User: The target is a DUF934 domain-containing protein from Pseudomonadota. Where does this 78-residue minibinder sit on it?

Target sequence: MSQDVLARDDGFHPVDQDAPIVLAPDTDPAALPDRMHHPLIAIEFPSFSDGRGFTLARMLRELGYKGTLRATGRLIADQYAMARRVGFDEVQVAADIAARQPQEQWKARADWKAWDHRENLAG

Starting binder: NNGMTEEEEKQFYLGEFKEVFIDFFKEMKGKYVRDPDARKELERLIKMIGKAKNLDELAELYSQAMDIVLQADEEAAQ

The predicted pose of the binder on its target:
């Protein structure tokens, strides 16, 4: 039986690499620059109600992080577009959630086009 | 990008998160939340999200709004 899966715009993929760094949602922003050399950073979502990880992802992108950002933990498919919009590249979906929300639900949220809009408007 | 003060930049990015979360919770209200009292409370929280002054406030409001959504989803799953 599969464990977690990776959700991307095109659906589910196997988790083929564990993230070398997993940031807690209460990670001090001052610690973020020291993590930016990792090509992959995960941010933990310990409960569905904890939105602090979205903020950390945005902070990393504003600092210039160009690696892969992964959200991991308690996320539902409805949050996928929001995760992409703030800077996550993928979501590591827990096995129980993936069973309840198959890849089609995550793919339906892949229309996160806020980045195109902001890029054009900001210049 | 240019001509904005540090305070204006903070408000711009705070505004972006407000918009993202407001859009999300309006959608979740329609999809999951059927109880009129819960809908009304979620509507109030959405308005408060629009008025959040900083990211800590926003995180607290997100949590409260998401709890309503999750409770409604669990009840619908029964």
């Amino acid at each position: 039986m599969s464990q977690d899966v990776l959700a991307r715009d095109d659906g589910f993929h196997p988790v083929d690499q564990d993230a070398p760094i997993v940031l807690a949602p209460d990670t001090d922003p001052a610690a973020l620059p020291d993590r930016m050399h990792h090509p992959l950073i995960a941010i933990e979502f310990p409960s569905f109600s904890d939105g602090r990880g979205f903020t950390l992802a945005r902070m990393l992108r504003e600092l210039g992080y160009k690696g892969t950002l992964r959200a991991t933990g308690r996320l539902i498919a409805d949050q996928y577009a929001m995760a992409r919009r703030v800077g996550f590249d993928e979501v590591q979906v827990a096995a129980d959630i993936a069973a309840r929300q198959p890849q089609e639900q995550w793919k339906a949220r892949a229309d996160w086009k806020a980045w195109d809009h902001r890029e054009n408007l900001a210049g | 990008n240019n001509g904005m003060t540090e305070e204006e930049e903070k408000q711009f990015y705070l505004g972006e998160f407000k918009e993202v979360f407001i859009d999300f919770f309006k959608e979740m209200k329609g999809k999951y939340v059927r109880d009129p009292d819960a809908r009304k409370e979620l509507e109030r929280l959405i308005k408060m999200i629009g008025k959040a002054k900083n990211l800590d406030e926003l995180a607290e409001l997100y949590s409260q709004a998401m709890d309503i959504v999750l409770q409604a989803d669990e009840e619908a799953a029964q």

Expert: The site combines a largely helical surface, where the target's F54, M82 and V86 lie among the charged R58, E62, D78 and R85, with loops carrying F48, S49 and I76. Binder helix 1 covers the helical part, and helix 3 mainly meets the loops. Structures and outcomes here are computed, not measured: each effect reflects how a structure prediction model rates the interface. Every design is compared with the parent sequence, meaning the best one so far.

User: What does M66Q+L70F do?

Expert: It scores far below the parent sequence. Before the swaps, the binder's M66 rests against the target's S49 and I76, and L70 against F48. Afterward the binder cannot be placed reliably, so neither swap can be singled out.

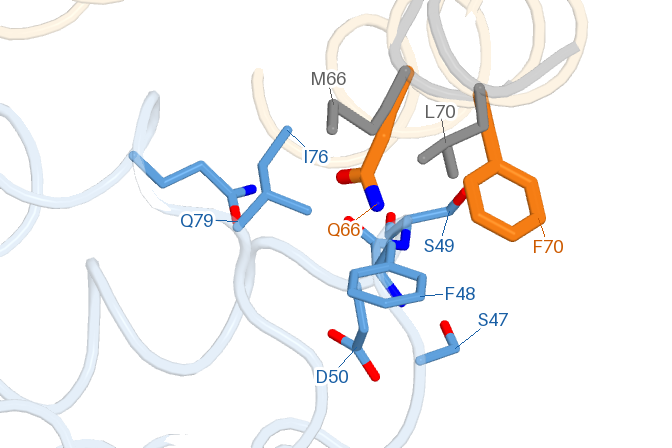
M66Q+L70F is laid onto the earlier pose near target F48, S49 and I76, with old side chains gray, new ones orange and target residues blue. Only one of the repeated predictions is pictured each time, with dashes for its possible hydrogen bonds; a bond that most other predictions lack is treated as absent in the text.

User: And F24G+M28Q, in helix 1?

Expert: This also lands far below, with no dependable placement. In the parent sequence, F24 covers the target's D78, Q79 and M82, while M28 touches D78. Glycine removes the ring and tends to loosen helices, and glutamine is more polar than methionine, so both may contribute.

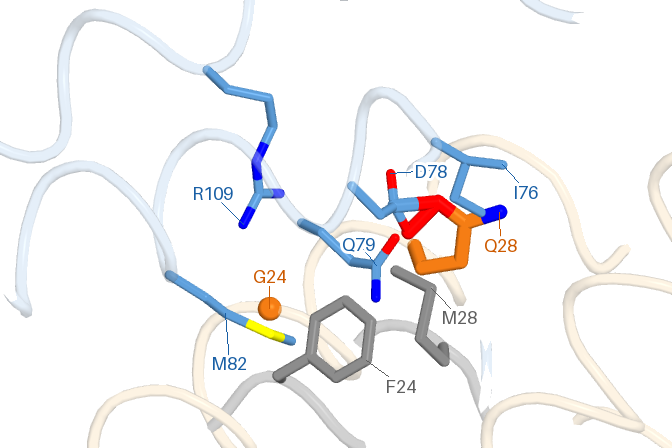
F24G+M28Q is shown with target D78, Q79 and M82.

User: How does N1D+L70F fare?

Expert: It scores below the parent sequence. Binder position 1, in a loop, has no lasting target contact with either residue, while F70 meets the target's F48 as leucine does. That makes L70F the likelier cause, perhaps because a rigid ring fits less easily there.

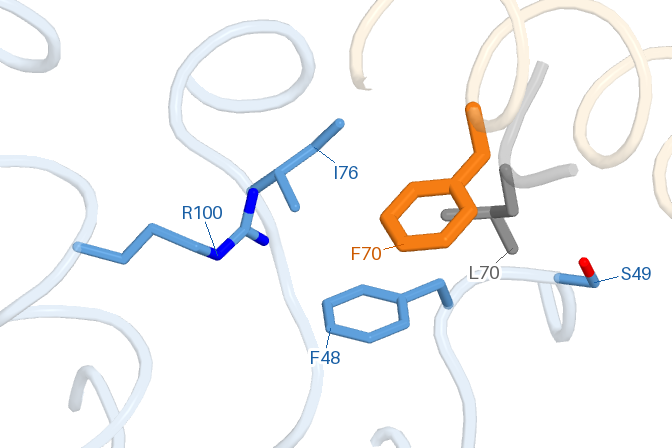
L70F appears beside target F48, S49 and I76.

User: What about F21K alone?

Expert: The design falls far below the parent sequence. From helix 1, F21 presses against the target's F54 and M82, whereas lysine only grazes F54. This hydrophobic patch probably needs a nonpolar partner, and burying a charge against it would be costly.

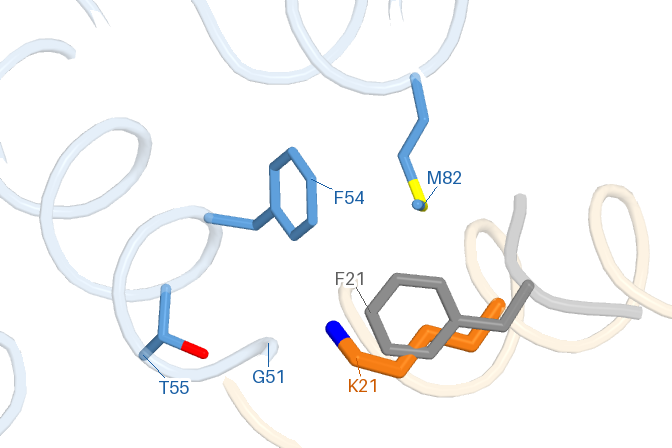
F21K is shown with target F54 and M82.

User: What happens with D73K?

Expert: It scores far above the parent sequence and is carried forward. D73, in helix 3, makes no consistent contact, but lysine lies against the target's I76 and forms a salt bridge with D78. The gain could come from those contacts, from removing a negative charge near D78, or from both.

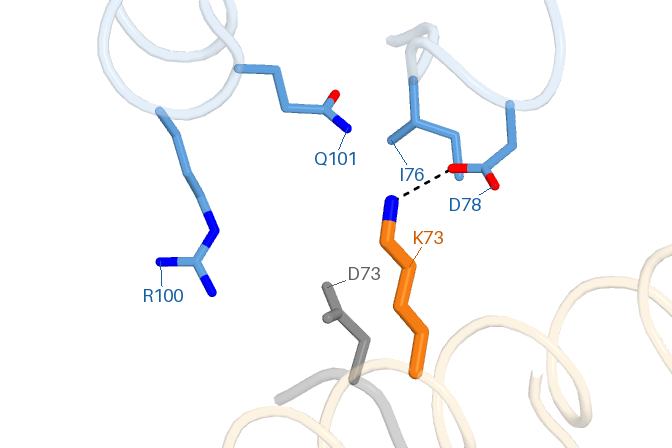
D73K is drawn with target I76, D78 and R100.

User: With K73 in place, what does E19D+Y32K do?

Expert: It scores about level, so the parent sequence stays. Shortening binder residue 19 loses a salt bridge to the target's R118. At binder position 32, tyrosine's hydrogen bond and packing with target D78 give way to a lysine salt bridge. The binder's K31 loses its own bridge to D78, while K73 settles against that residue. These gains and losses may cancel.

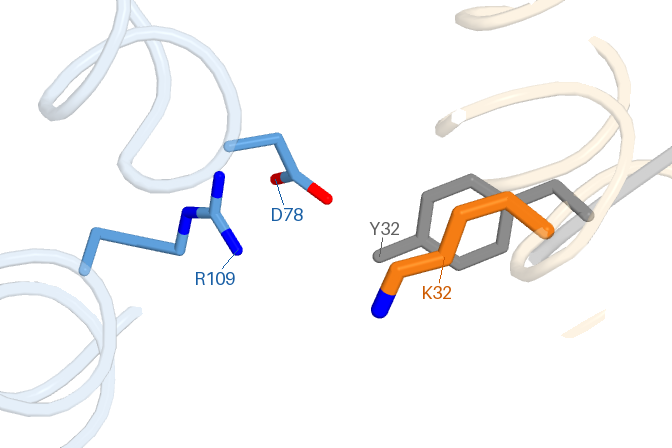
Y32K appears with target D78 and R109.

User: And D23S+Y62I?

Expert: That pair scores far below the parent sequence. The binder's D23 ordinarily pairs with target R85 and touches W115. Its Y62 lies across the target's S49, D50, G51 and M82 and hydrogen-bonds to Q79. The variant has no trustworthy pose, and the loss could stem from either swap or their combination.

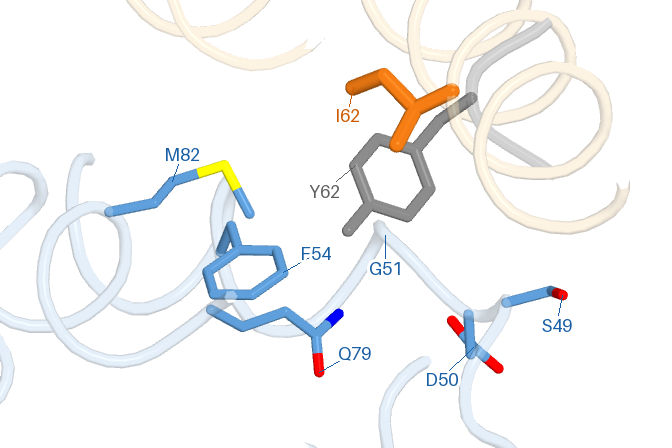
Y62I is shown among target S49, G51, Q79 and M82.

User: How does Y13L+K73N compare?

Expert: It scores about the same and is not kept. Binder residue 13, in helix 1, shifts from the target's M59 and E62 to R58 and M59. N73 loses the D78 salt bridge and only brushes I76. So removing aspartate may matter more at 73 than adding lysine, unless L13 is making up for a loss.

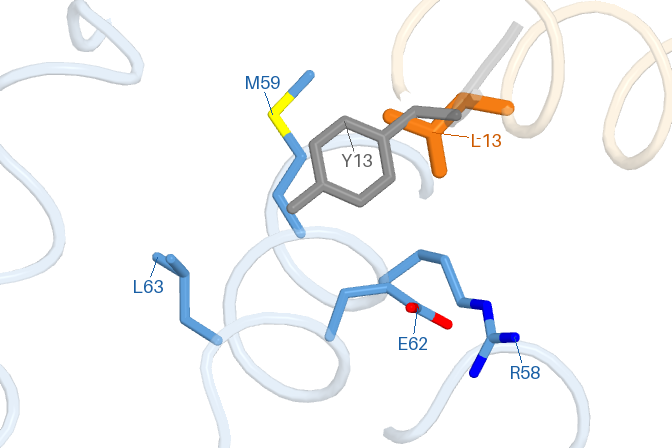
Y13L is drawn with target R58, M59 and E62.

User: What does L55W do in helix 3?

Expert: It comes in below the parent sequence. Leucine scarcely reaches the target's M59, while tryptophan leans on both T55 and M59. However, the binder's Y13 loses its contact with M59, suggesting that the large ring gains its place at a neighbor's expense.

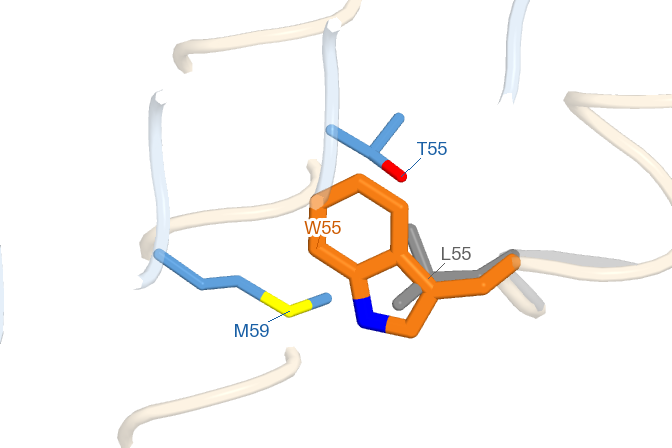
L55W appears beside target T55 and M59.

User: What about E27L+M66E?

Expert: This design scores far below, and its position on the target is uncertain. In the parent sequence, E27 only skims the target's W115, whereas M66 nestles among S49, I76 and Q79. A charge in that packed spot is the more plausible problem, though the swaps are not separated.

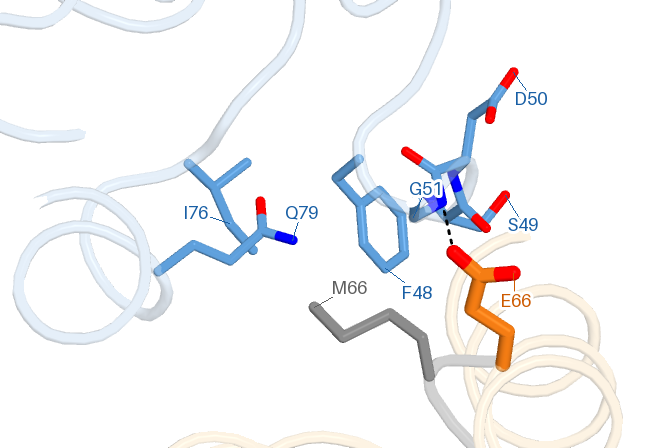
M66E is shown with target S49, I76 and Q79.

User: And Y32H+M66Y?

Expert: Again the score is far below the parent sequence, with no reliable pose. The swaps replace both Y32, which hydrogen-bonds to target D78, and the methionine beside target I76. Designs with glutamine, glutamate or tyrosine at 66 all drop sharply, hinting that a flexible, nonpolar chain fits best, although each carries a second swap.

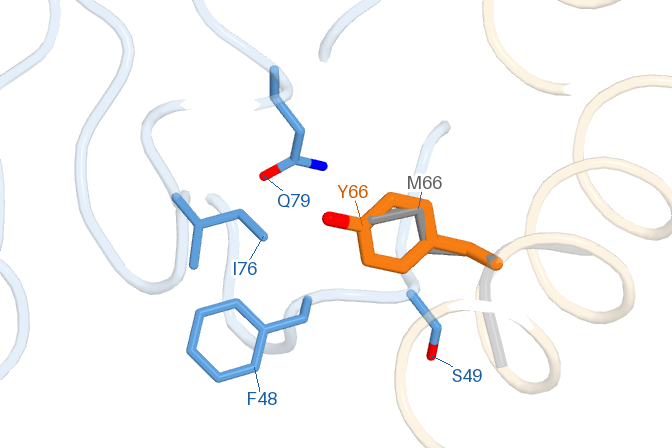
M66Y is drawn with target F48, S49, I76 and Q79.

User: How does E9F+F17H do in helix 1?

Expert: It scores above the parent sequence, and both swaps are kept. Binder residue 9 has no stable contact before or after. F17 touches the target's F54, T55, R58 and V86; histidine keeps T55 and R58 and adds a hydrogen bond to T55. The binder's M4 now reaches target M59 and its F12 reaches T55 and R58, while its Y13 lets go of M59 and E62. With so much rearranged, neither swap earns sole credit.

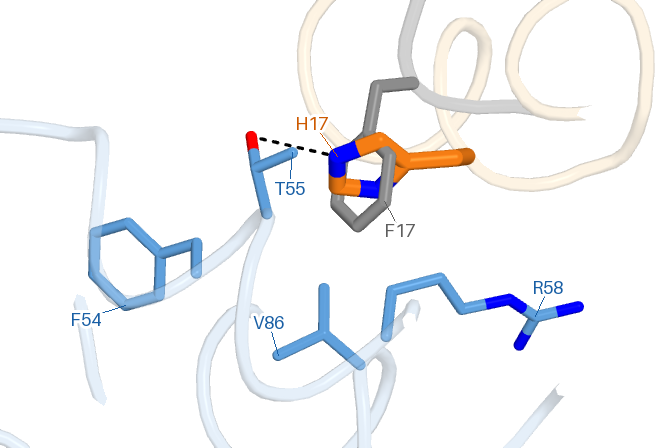
F17H appears with target F54, T55, R58 and V86.

User: What comes of G3F+S63A?

Expert: It scores below the new parent sequence. The binder's G3, in a loop, grazes target D28, while F3 finds no steady partner. A63 sits more closely on target S49 than serine does. The binder's M4 and F12 also lose their contacts as Y13 regains its own. These changes do not clearly explain the drop.

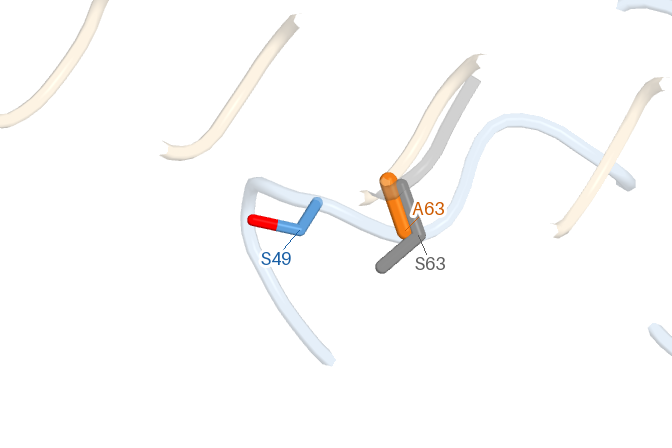
S63A is shown beside target S49.

User: What about H17M by itself?

Expert: It scores roughly even with the parent sequence, so H17 stays. Methionine gives up the hydrogen bond to target T55 but adds packing against F54 and V86, plausibly a fair trade. The binder's Y13 again engages the target in place of M4 and F12.

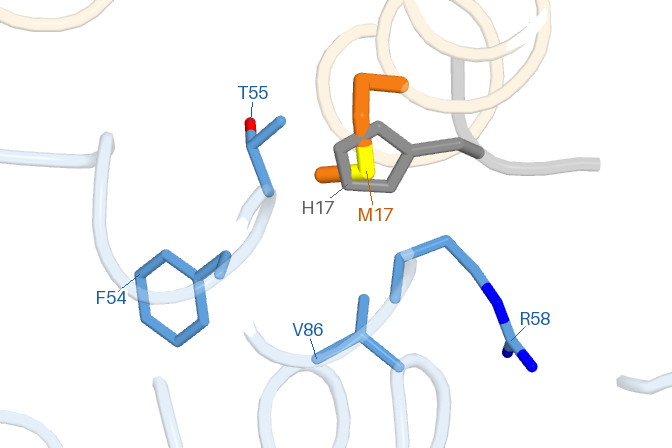
H17M is drawn with target F54, T55, R58 and V86.

User: And M4W+F21N?

Expert: The result is below the parent sequence. The binder's M4 touches target M59, and its F21 touches F54 and M82, but neither replacement holds a contact. Lost hydrophobic packing at 21 would agree with F21K, though M4W may share the blame.

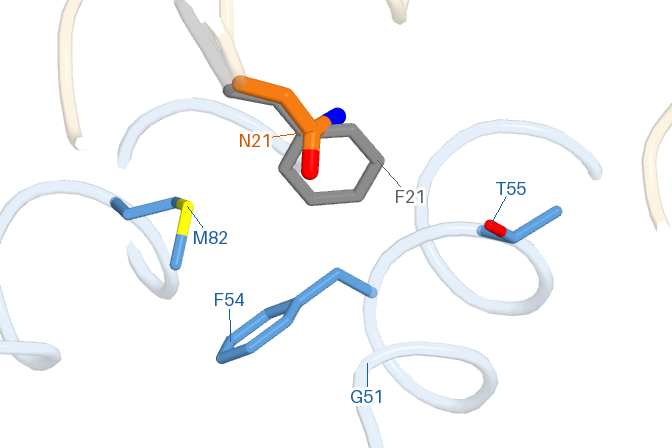
F21N appears with target F54 and M82.

User: How does Y13I+H17M fare?

Expert: It scores above the parent sequence and replaces it. Y13 has no steady contact in the outgoing parent, whereas I13 lies against the target's R58, M59 and E62. M17 again trades the T55 hydrogen bond for F54 and V86. The binder's F9 now reaches M59 and E62, as M4 and F12 give up their earlier contacts. Since H17M alone is neutral, isoleucine appears to make the difference, at least alongside M17, perhaps by fitting more compactly than tyrosine.

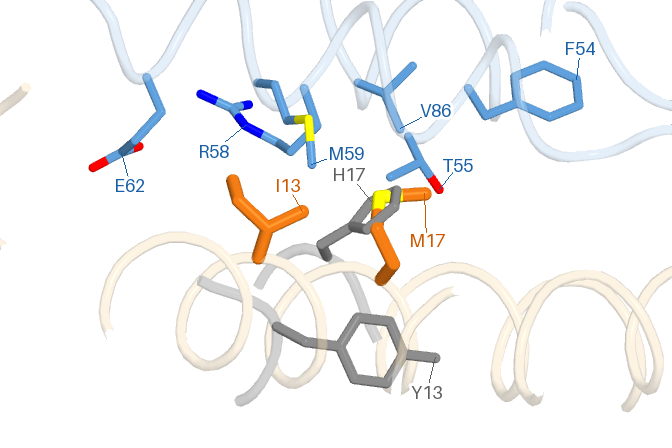
Y13I+H17M is shown with target F54, R58, M59 and E62.

User: What does Y62E+L70E do?

Expert: It scores on a par with the parent sequence and is not adopted. The binder's Y62 gives up broad packing and its hydrogen bond to target Q79, and glutamate bonds to the backbone of G51 instead. E70 still rests on target F48, and the binder's S63 gains a hydrogen bond to the backbone of S49. These polar contacts may offset the lost ring.

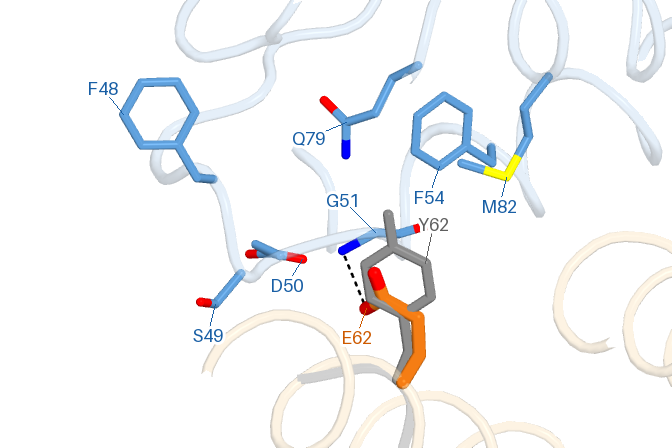
Y62E is drawn with target S49, G51, F54 and Q79.

User: Which design is best overall, and what does this target want?

Expert: The best carries E9F+Y13I+F17M+D73K and scores far above the start, with a confidently predicted interface.

Its sequence: NNGMTEEEFKQFILGEMKEVFIDFFKEMKGKYVRDPDARKELERLIKMIGKAKNLDELAELYSQAMDIVLQAKEEAAQ

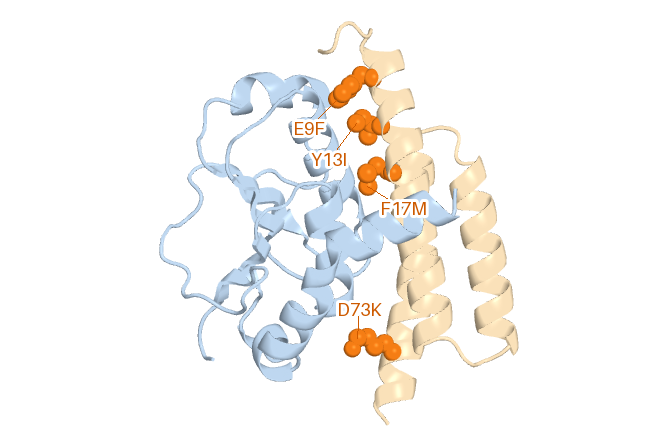
The whole final complex shows the target in pale blue and the binder in pale orange, with side chains that differ from the start as orange spheres.

The predictions favor a hydrophobic face on binder helix 1: F21 against the target's F54 and M82, probably F24 beside it, and isoleucine at 13 with F9 near the target's M59 and E62. Position 17 accepts methionine or histidine. Around that face, the best design pairs D23 with target R85, and K31 and Y32 with target D78, though no swap isolates their value.

On helix 3, the predictions favor methionine at 66 against target I76, on the evidence of paired swaps, and lysine over aspartate at 73, where asparagine may also serve. Binder positions 62 and 70 tolerate glutamate together.

They disfavor polar residues at 21, tryptophan at 55, aspartate at 73 and probably phenylalanine at 70, along with the pairs F24G+M28Q and D23S+Y62I.